# Mutating a minibinder against a Peregrinibacteria kinase inhibitor

The target is a kinase inhibitor from Candidatus Peregrinibacteria.

Target sequence: MFTLESPVFANEAAIPSEFTCDGEGKSPPFTIRDVPFGTQSLALVMDDLDAPSGHFVHWVMWDLRPDLTEIPVGSAPTGAMQGTTSMKSVGYVPPCPPHGSDPHRYAFSLYAINGGISLSFEATRAMLEQQMKGKVIAIAKLTGTYERNGEE

Starting binder sequence: NEEEDEKLFQEFLEILNELRAEKGLPPLDKGEKRALRKIKIDAAKTLGMTKEEYAKFVVELIDFPF

Backbone model:
Amino acid sequence: MFTLESPVFANEAAIPSEFTCDGEGKSPPFTIRDVPFGTQSLALVMDDLDAPSGHFVHWVMWDLRPDLTEIPVGSAPTGAMQGTTSMKSVGYVPPCPPHGSDPHRYAFSLYAINGGISLSFEATRAMLEQQMKGKVIAIAKLTGTYERNGEE
Amino acid sequence: NEEEDEKLFQEFLEILNELRAEKGLPPLDKGEKRALRKIKIDAAKTLGMTKEEYAKFVVELIDFPF
């Protein structure tokens, strides 16, 4: 089964603080399994599902190799393109939810794509989704949570 | 150079905290500042936004903090 996992947090479990604004804020590592036959490339999108807008994008990547089995700590895999987040910046934006809120859920969606993607490095999540229309053959999901209750 | 970048970042923080104070918001906490350092530098390089433009964007962003 097409699967996205992390060696540092289980699905629906807390993201370690070292990958958030309360630590170094590097991107977490991932393990990818069972990429479908016929996949030409992968794309990864990270969303805060509990943002007030419902649409806050923390990370956008595409042109991941279909034979990729791992995503390293703190960098995009070789050859991957990174796009523009909801903070108007390129690359991973660490979780930094409001103190005292309920935990926020950060969804990582890995898309298996069987067609061409033609985008500049400034592309947004919305532009990537438009390019992926009719080309997505599978999606693997992983959700991590984070809350900031005892910052002081 | 690093010294120039740090000065621009501190000026950005002053502008942002002034705008936040005008809206009755608390000053940024340590984690928020840490996250914004990298993000602000990337936004300047990628989109050419000034420190004033980016501070105004952040203070009005309903999803901040994130």
């Amino acid at each position: 089964m097409f699967t996205l996992e992390s060696p540092v947090f289980a699905n629906e479990a807390a993201i370690p603080s070292e990958f958030t604004c309360d630590g170094e804020g590097k991107s977490p590592p991932f393990t990818i399994r069972d990429v479908p036959f016929g996949t030409q490339s992968l794309a990864l999108v990270m969303d805060d599902l509990d943002a007030p807008s419902g649409h806050f994008v923390h990370w956008v990547m595409w042109d991941l190799r279909p034979d990729l089995t791992e995503i390293p700590v703190g960098s995009a895999p070789t050859g991957a393109m990174q796009g523009t987040t909801s903070m108007k910046s390129v690359g991973y934006v660490p979780p930094c939810p409001p103190h005292g809120s309920d935990p926020h859920r950060y969804a990582f969606s890995l898309y298996a794509i069987n067609g061409g993607i033609s985008l500049s490095f400034e592309a947004t999540r919305a532009m990537l989704e438009q390019q992926m229309k009719g080309k997505v053959i599978a999606i693997a999901k992983l959700t991590g949570t984070y809350e900031r209750n005892g910052e002081e | 150079n690093e010294e120039e970048d740090e000065k621009l970042f501190q000026e950005f923080l002053e502008i942002l905290n002034e705008l936040r104070a005008e809206k009755g918001l608390p000053p940024l906490d340590k984690g928020e500042k840490r996250a914004l350092r990298k993000i602000k530098i990337d936004a300047a390089k990628t989109l050419g936004m000034t420190k004033e433009e980016y501070a105004k964007f952040v203070v009005e962003l309903i999803d901040f903090p994130f």

All structures and mutation effects described here come from computation, not from experiment.

## Ile39Leu+Leu47Phe

The Ile39Leu+Leu47Phe candidate is predicted to bind better than the starting binder and becomes the working design. Both mutations lie in the binder's second helix. Leu39 keeps isoleucine's contacts with target Met87 and Val93 and adds Ser89, while Phe47 stays against target Lys88 and also reaches Thr84. Binder Lys38 gains a hydrogen bond to the backbone of target Val90. Fuller packing may explain the gain, but neither mutation can be credited alone.

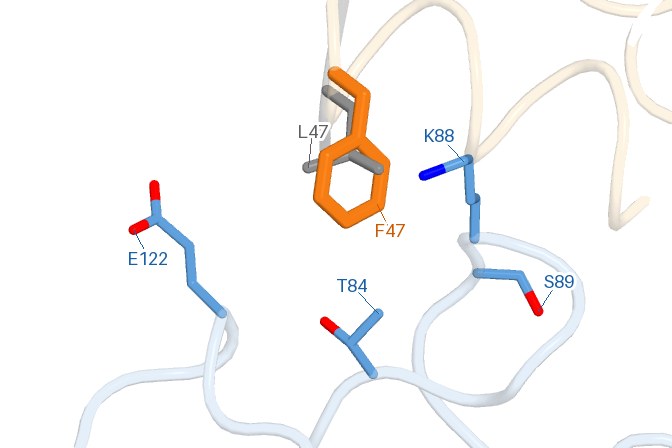
Leu47Phe beside target Thr84, Lys88, Ser89 and Glu122, with the old side chain gray, the new one orange and target residues blue. These views use one predicted model apiece and draw its polar contacts as dashes; the text counts only contacts that most of the models share.

## Pro65Ser+Phe66His

Pro65Ser+Phe66His brings a predicted loss. At the binder's C-terminus, Phe66 nestles among target Phe56, His58, Met87, Val93 and Cys96, and its backbone hydrogen-bonds to His58, Cys96 and Tyr106. The smaller, more polar histidine gives up the Val93 and Cys96 packing and the His58 bond, while Ser65 loses proline's contact with target Pro97. This region seems to prefer nonpolar partners.

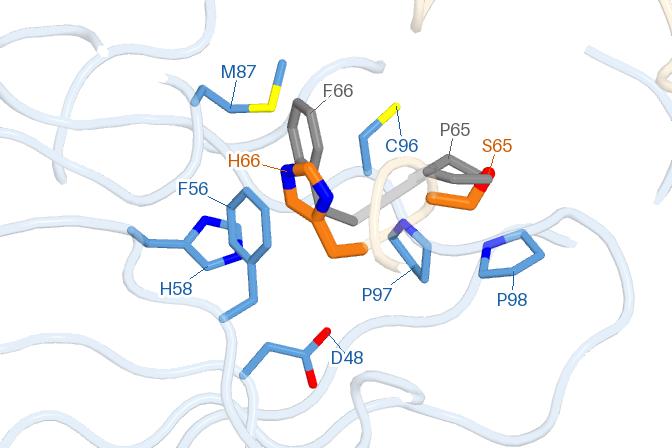
Pro65Ser+Phe66His among target Phe56, His58, Met87, Cys96, Pro97 and Pro98.

## Glu32Asp+Asp63Asn

With Glu32Asp+Asp63Asn, the binder is predicted to bind far worse. In the working design, Glu32 of helix 2 only grazes target Cys96 and Arg148, whereas Asp63, in the C-terminal loop, lies against target Ala51, Pro52, Ser53 and Phe56 and hydrogen-bonds to Ser53. The mutations shorten one acid and neutralize the other, but the candidate cannot be placed reliably on the target, so its contacts are unknown.

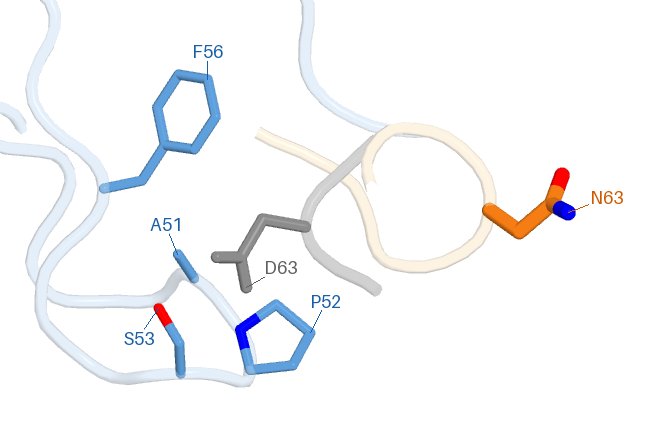
Asp63Asn laid onto the earlier design's pose, near target Ala51, Pro52, Ser53 and Phe56.

## Ile62Val+Phe66Leu

Ile62Val+Phe66Leu is predicted to bind worse. Binder loop position 62 only skims target Pro52 with either side chain. Leu66, like histidine, loses the packing with target Val93 and Cys96 and the bond to His58, suggesting that a nonpolar side chain also needs the right size and shape here.

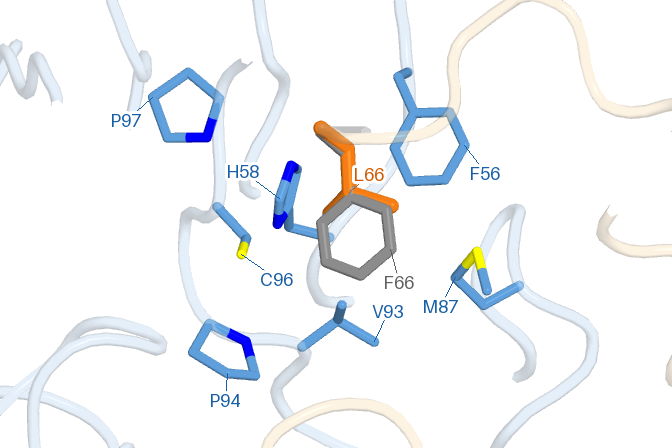
Phe66Leu among target Phe56, His58, Met87, Val93 and Cys96.

## Ala35Leu+Phe47Tyr

A predicted loss follows from Ala35Leu+Phe47Tyr, both in helix 2. Leu35 settles against target Pro94 and Cys96, where alanine makes little contact, and the Tyr47 hydroxyl adds a hydrogen bond to target Thr84. However, binder Lys38 loses its bond to target Val90, and binder Leu39 leaves target Ser89. The local additions may cost the helix its fit elsewhere.

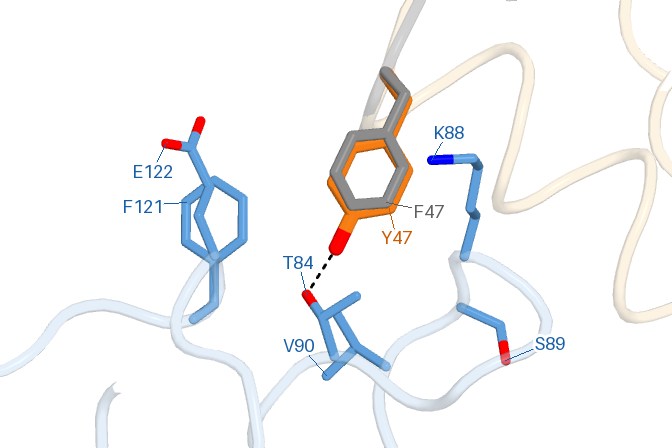
Phe47Tyr beside target Thr84, Lys88, Val90, Phe121 and Glu122.

## Asp42Asn+Ile62Pro

Asp42Asn+Ile62Pro gives a predicted gain, and both mutations join the working design. In helix 2, Asp42 rests only on target Ser89, while Asn42 also meets Val90 and hydrogen-bonds to its backbone. An amide can donate a hydrogen bond, which a carboxylate cannot, and is easier to bury. Pro62 remains at the fringe of target Pro52 but may stiffen the binder's loop, so either mutation could contribute.

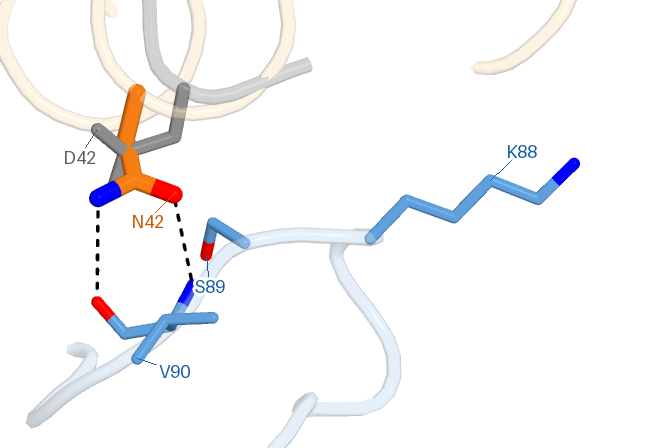
Asp42Asn next to target Lys88, Ser89 and Val90.

## Phe47Asp

On its own, Phe47Asp causes a large predicted loss. The binder's ring now spans target Thr84, Lys88, Val90, Phe121 and Glu122, and aspartate retains only Lys88, with which it forms a salt bridge. Binder Asn42 also loses its bond to target Val90, and binder Thr46 parts from target Phe121. A charge pair appears to be a poor substitute for broad packing here.

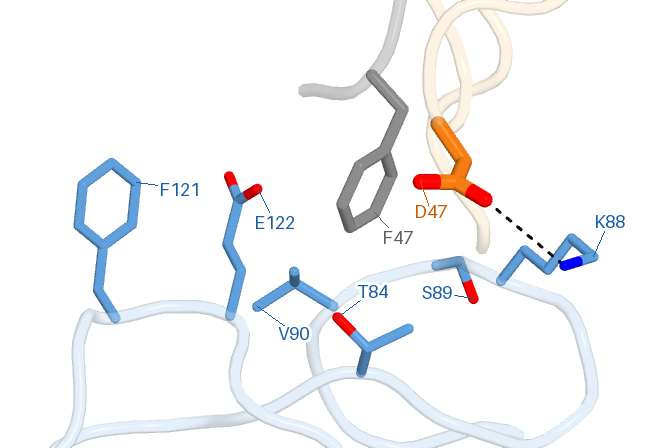
Phe47Asp with target Thr84, Lys88, Val90, Phe121 and Glu122.

## Tyr54Val+Asp63Asn

The Tyr54Val+Asp63Asn candidate is predicted to bind far worse, and no trustworthy model of its complex emerges. Tyr54, in helix 3, leans on target Met87 and hydrogen-bonds to its backbone, a bond that valine's side chain cannot make. Both candidates carrying Asn63 lack a reliable placement, which casts suspicion on removing the charge beside target Ser53 without isolating that change.

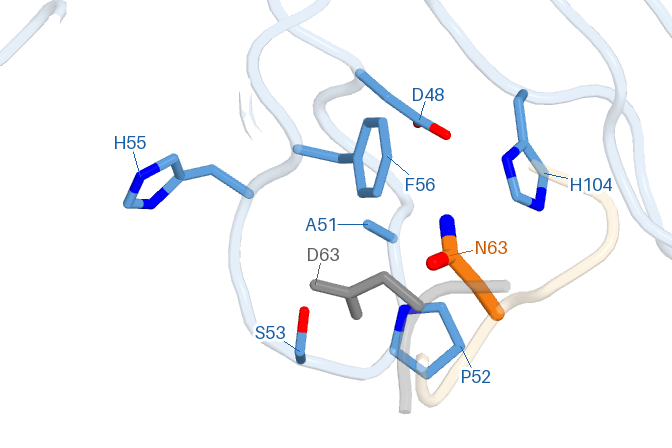
Asp63Asn near target Ala51, Pro52, Ser53, His55 and Phe56.

## Ala35Val

Ala35Val leaves predicted binding essentially unchanged, so the working design keeps alanine. Valine turns faint contacts with target Cys21 and Pro94 into firm packing and reaches Cys96 too. The contacts do not explain why this brings no benefit.

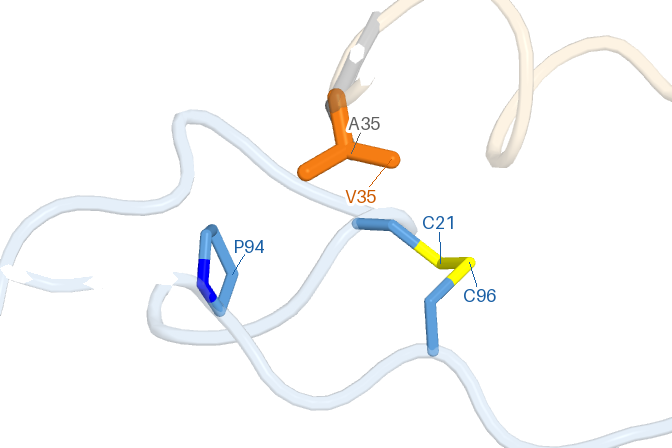
Ala35Val facing target Cys21, Pro94 and Cys96.

## Glu32Asp+Val58Asp

For Glu32Asp+Val58Asp, the predicted loss is large, and the binder's position is too uncertain to assign contacts. Val58, in helix 3, only brushes target Met87. Aspartate there could put a charge in nonpolar surroundings or destabilize the helix, but its effect cannot be separated from that of Asp32.

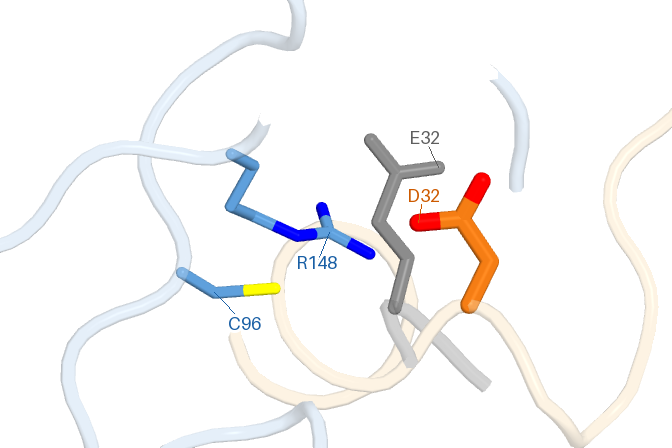
Glu32Asp laid onto the earlier design's pose, near target Cys96 and Arg148.

## Pro62Phe+Phe66His

Pro62Phe+Phe66His is predicted to bind far worse. Phe62 finds no lasting partner, and His66 keeps only the packing with target Phe56 and the backbone bond to Tyr106. Binder Asp63 also slips off target Ala51 and Pro52, so the pair seems to unsettle much of the binder's tail.

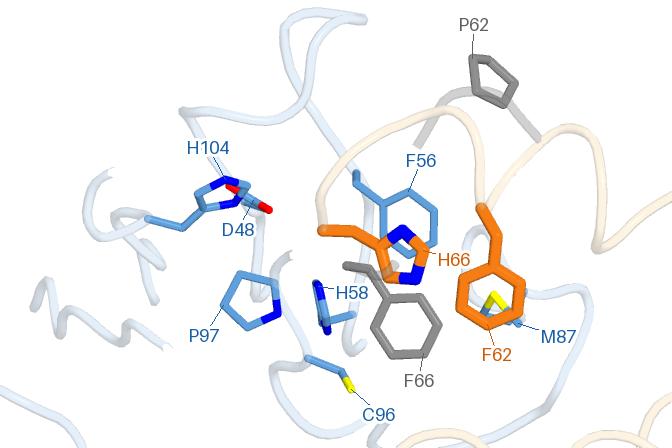
Pro62Phe+Phe66His with target Phe56, His58, Met87, Cys96 and Pro97.

## Ala43Gly+Asp63Tyr

Ala43Gly+Asp63Tyr results in a large predicted loss. Tyr63 still touches target Ala51 and Pro52 but gives up Phe56 and the hydrogen bonds to Ser53, perhaps because a bulky ring cannot sit where a short acid does. Gly43 loses a marginal contact with target Lys88 and may loosen helix 2, where Asn42 no longer bonds to target Val90.

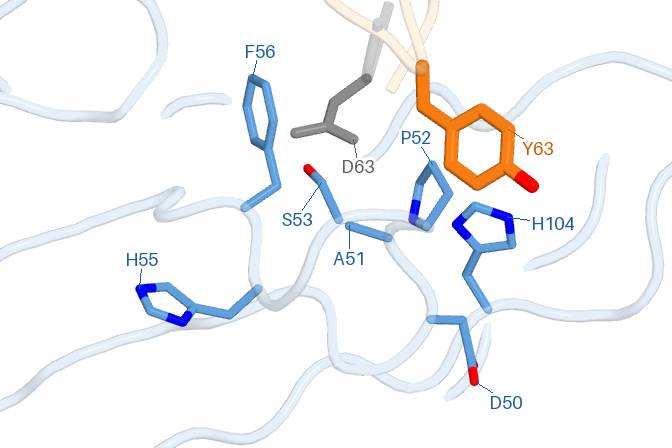
Asp63Tyr beside target Ala51, Pro52, Ser53 and Phe56.

## Asn42Gln

The single mutation Asn42Gln yields a predicted loss. Glutamine preserves the packing and backbone hydrogen bond with target Val90 but loses Ser89. Since the amide group is the same, the extra methylene probably makes for a poorer fit against this target loop.

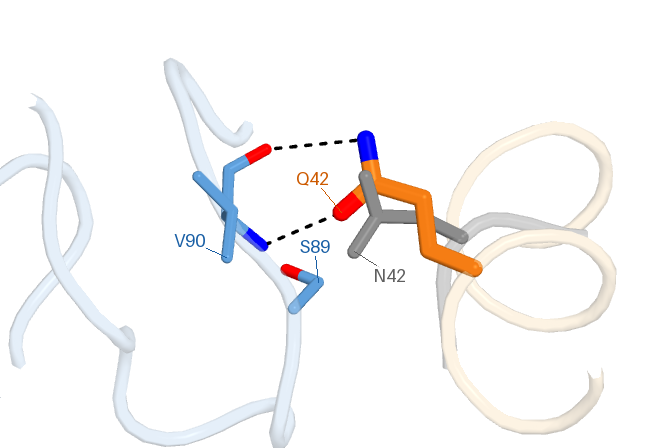
Asn42Gln next to target Ser89 and Val90.

## Ala35Leu+Phe66Trp

With Ala35Leu+Phe66Trp, the binder is predicted to bind worse. Leu35 gains packing against target Cys21, Pro94 and Cys96. Trp66 keeps most of phenylalanine's neighbors but loses target Phe56 and the bond to His58, and binder Pro65 leaves target Pro97. The indole may be too large, although Leu35 could share the blame.

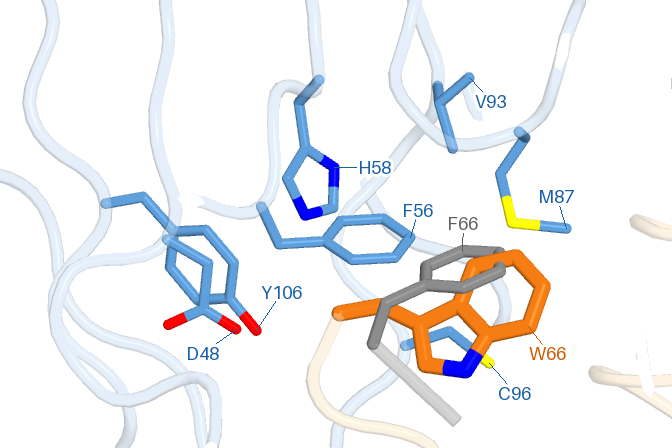
Phe66Trp among target Phe56, His58, Met87, Val93, Cys96 and Tyr106.

## Val58Ala+Phe66Pro

A large predicted loss accompanies Val58Ala+Phe66Pro. Ala58 drops valine's light touch on target Met87. Pro66 loses target Met87, Val93 and Cys96, keeping a backbone bond only to Tyr106, and binder Pro65 comes away from target Pro97 and Pro98. Proline lacks both phenylalanine's reach and a backbone NH, and either could matter.

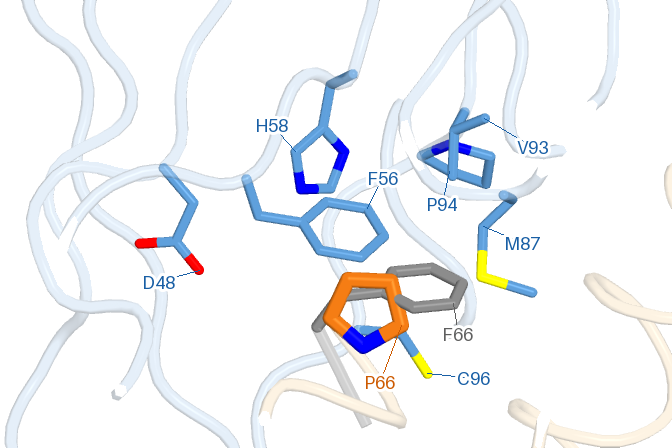
Phe66Pro among target Phe56, His58, Met87, Val93 and Cys96.

## Leu39Asn+Asp63Ile

Leu39Asn+Asp63Ile is predicted to bind far worse. Asn39 trades packing with target Val93 for a hydrogen bond to Ser89. Ile63 has no polar group to offer target Ser53 and merely skirts Pro52 and Pro98. Each mutation plausibly mismatches its surroundings, one by adding polarity and the other by removing it.

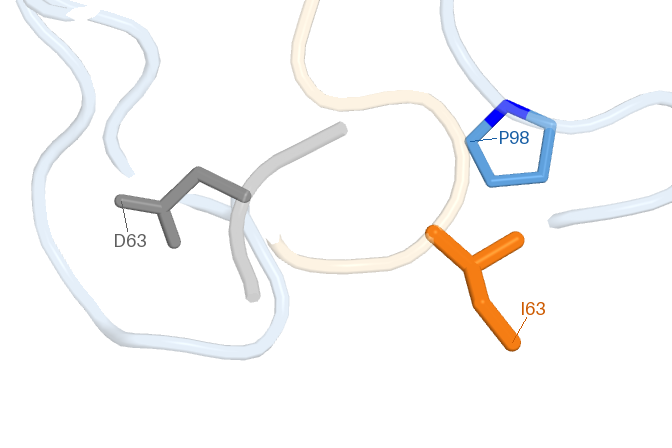
Asp63Ile near target Pro98, with the old binder laid onto the new pose.

## Glu32Asp+Leu39Met

Glu32Asp+Leu39Met produces a large predicted loss. Asp32 forms a salt bridge with target Arg148, and Met39 adds target Ser89 to leucine's contacts with Met87 and Val93. These local changes do not explain the result. Farther away, binder Pro65 loses target Pro97 and binder Phe66 loses its bond to target His58, which may signal a shifted tail.

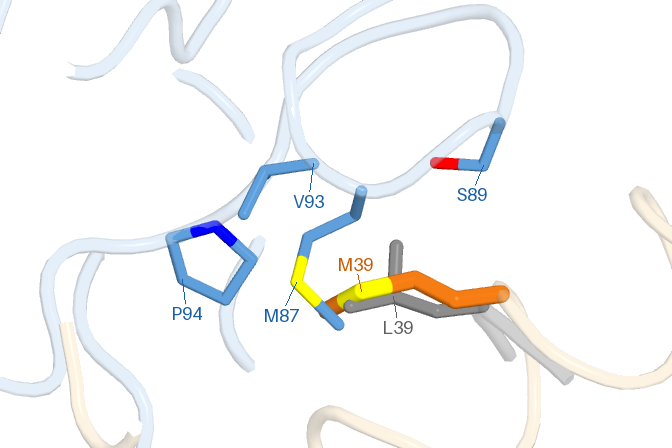
Leu39Met beside target Met87, Ser89, Val93 and Pro94.

## Lys40Leu

Lys40Leu is predicted to bind better and enters the working design. Neither side chain at this helix 2 position makes sustained contact with the target, so the interface offers no direct explanation. Leucine may instead steady the binder's own fold.

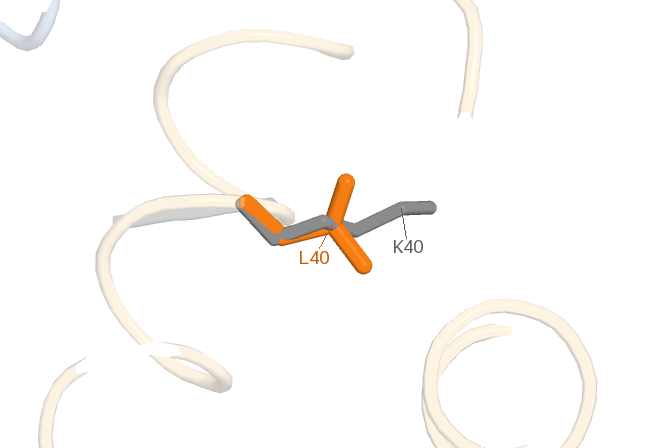
Lys40Leu, with no target residue close enough to draw.

## Asp29His+Phe57Asn

The Asp29His+Phe57Asn candidate shows a large predicted loss. Binder loop residue Asp29 hydrogen-bonds to target His99 and forms a salt bridge with Arg148, whereas histidine only rests against His99. In helix 3, Asn57 scarcely reaches target Met87 and Lys88, which phenylalanine covers. Losing the charge pair, the aromatic cover or both could be responsible.

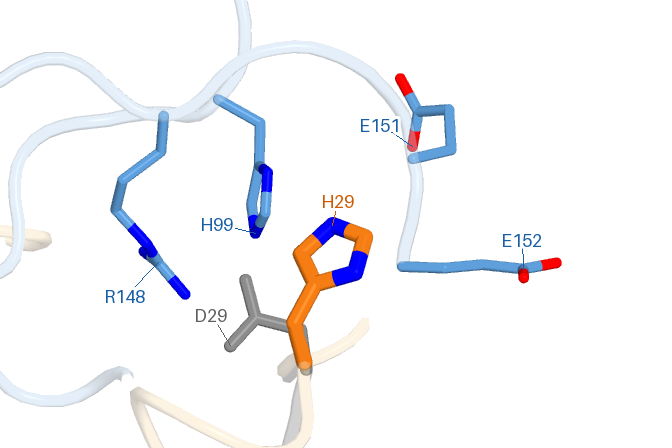
Asp29His near target His99, Arg148, Glu151 and Glu152.

## The final design

The best design overall carries Ile39Leu+Lys40Leu+Asp42Asn+Leu47Phe+Ile62Pro and is predicted to bind far better than the starting binder, with a confidently modelled interface.

Final binder sequence: NEEEDEKLFQEFLEILNELRAEKGLPPLDKGEKRALRKLLINAAKTFGMTKEEYAKFVVELPDFPF

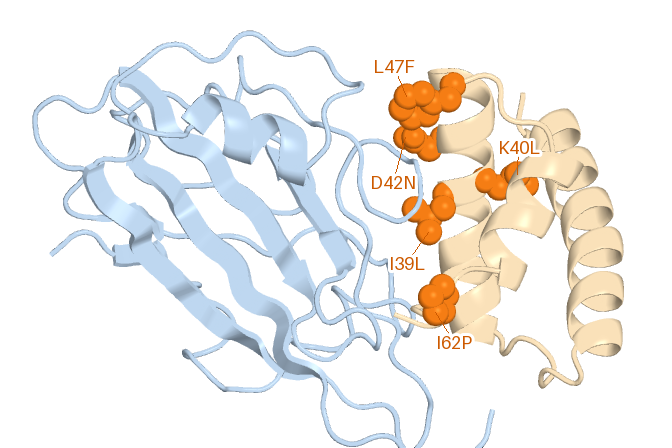
The whole final complex, with the target pale blue, the binder pale orange and the side chains that differ from the start as orange spheres.

## What this target wants from a binder

The predictions favor nonpolar cover for the target loop around Met87 and Lys88, supplied by binder Leu39, Phe47, Met49, Tyr54, Phe57 and Leu61. Single mutations give the clearest guidance: binder position 47 prefers a broad phenyl ring to an acid, and position 42 prefers asparagine's short amide to glutamine for meeting target Ser89 and Val90. Leucine at binder position 40 helps without any steady contact.

In the binder's tail, the predictions favor Asp63 for hydrogen bonding to target Ser53, Pro65 against target Pro97 and Pro98, and Phe66 in the pocket lined by target Phe56, His58, Met87, Val93 and Cys96. They also favor keeping binder Asp29 opposite target His99 and Arg148. These preferences rest on paired mutations and are individually less certain.

Changes to avoid, judging by the predicted losses, include smaller, larger or more polar replacements for binder Phe66, removal of the acid at 63, polar residues facing target Met87, and Glu32Asp, which appears only in pairs with large losses. An added hydrogen bond, salt bridge or packing contact does not ensure a predicted gain, especially when existing contacts give way.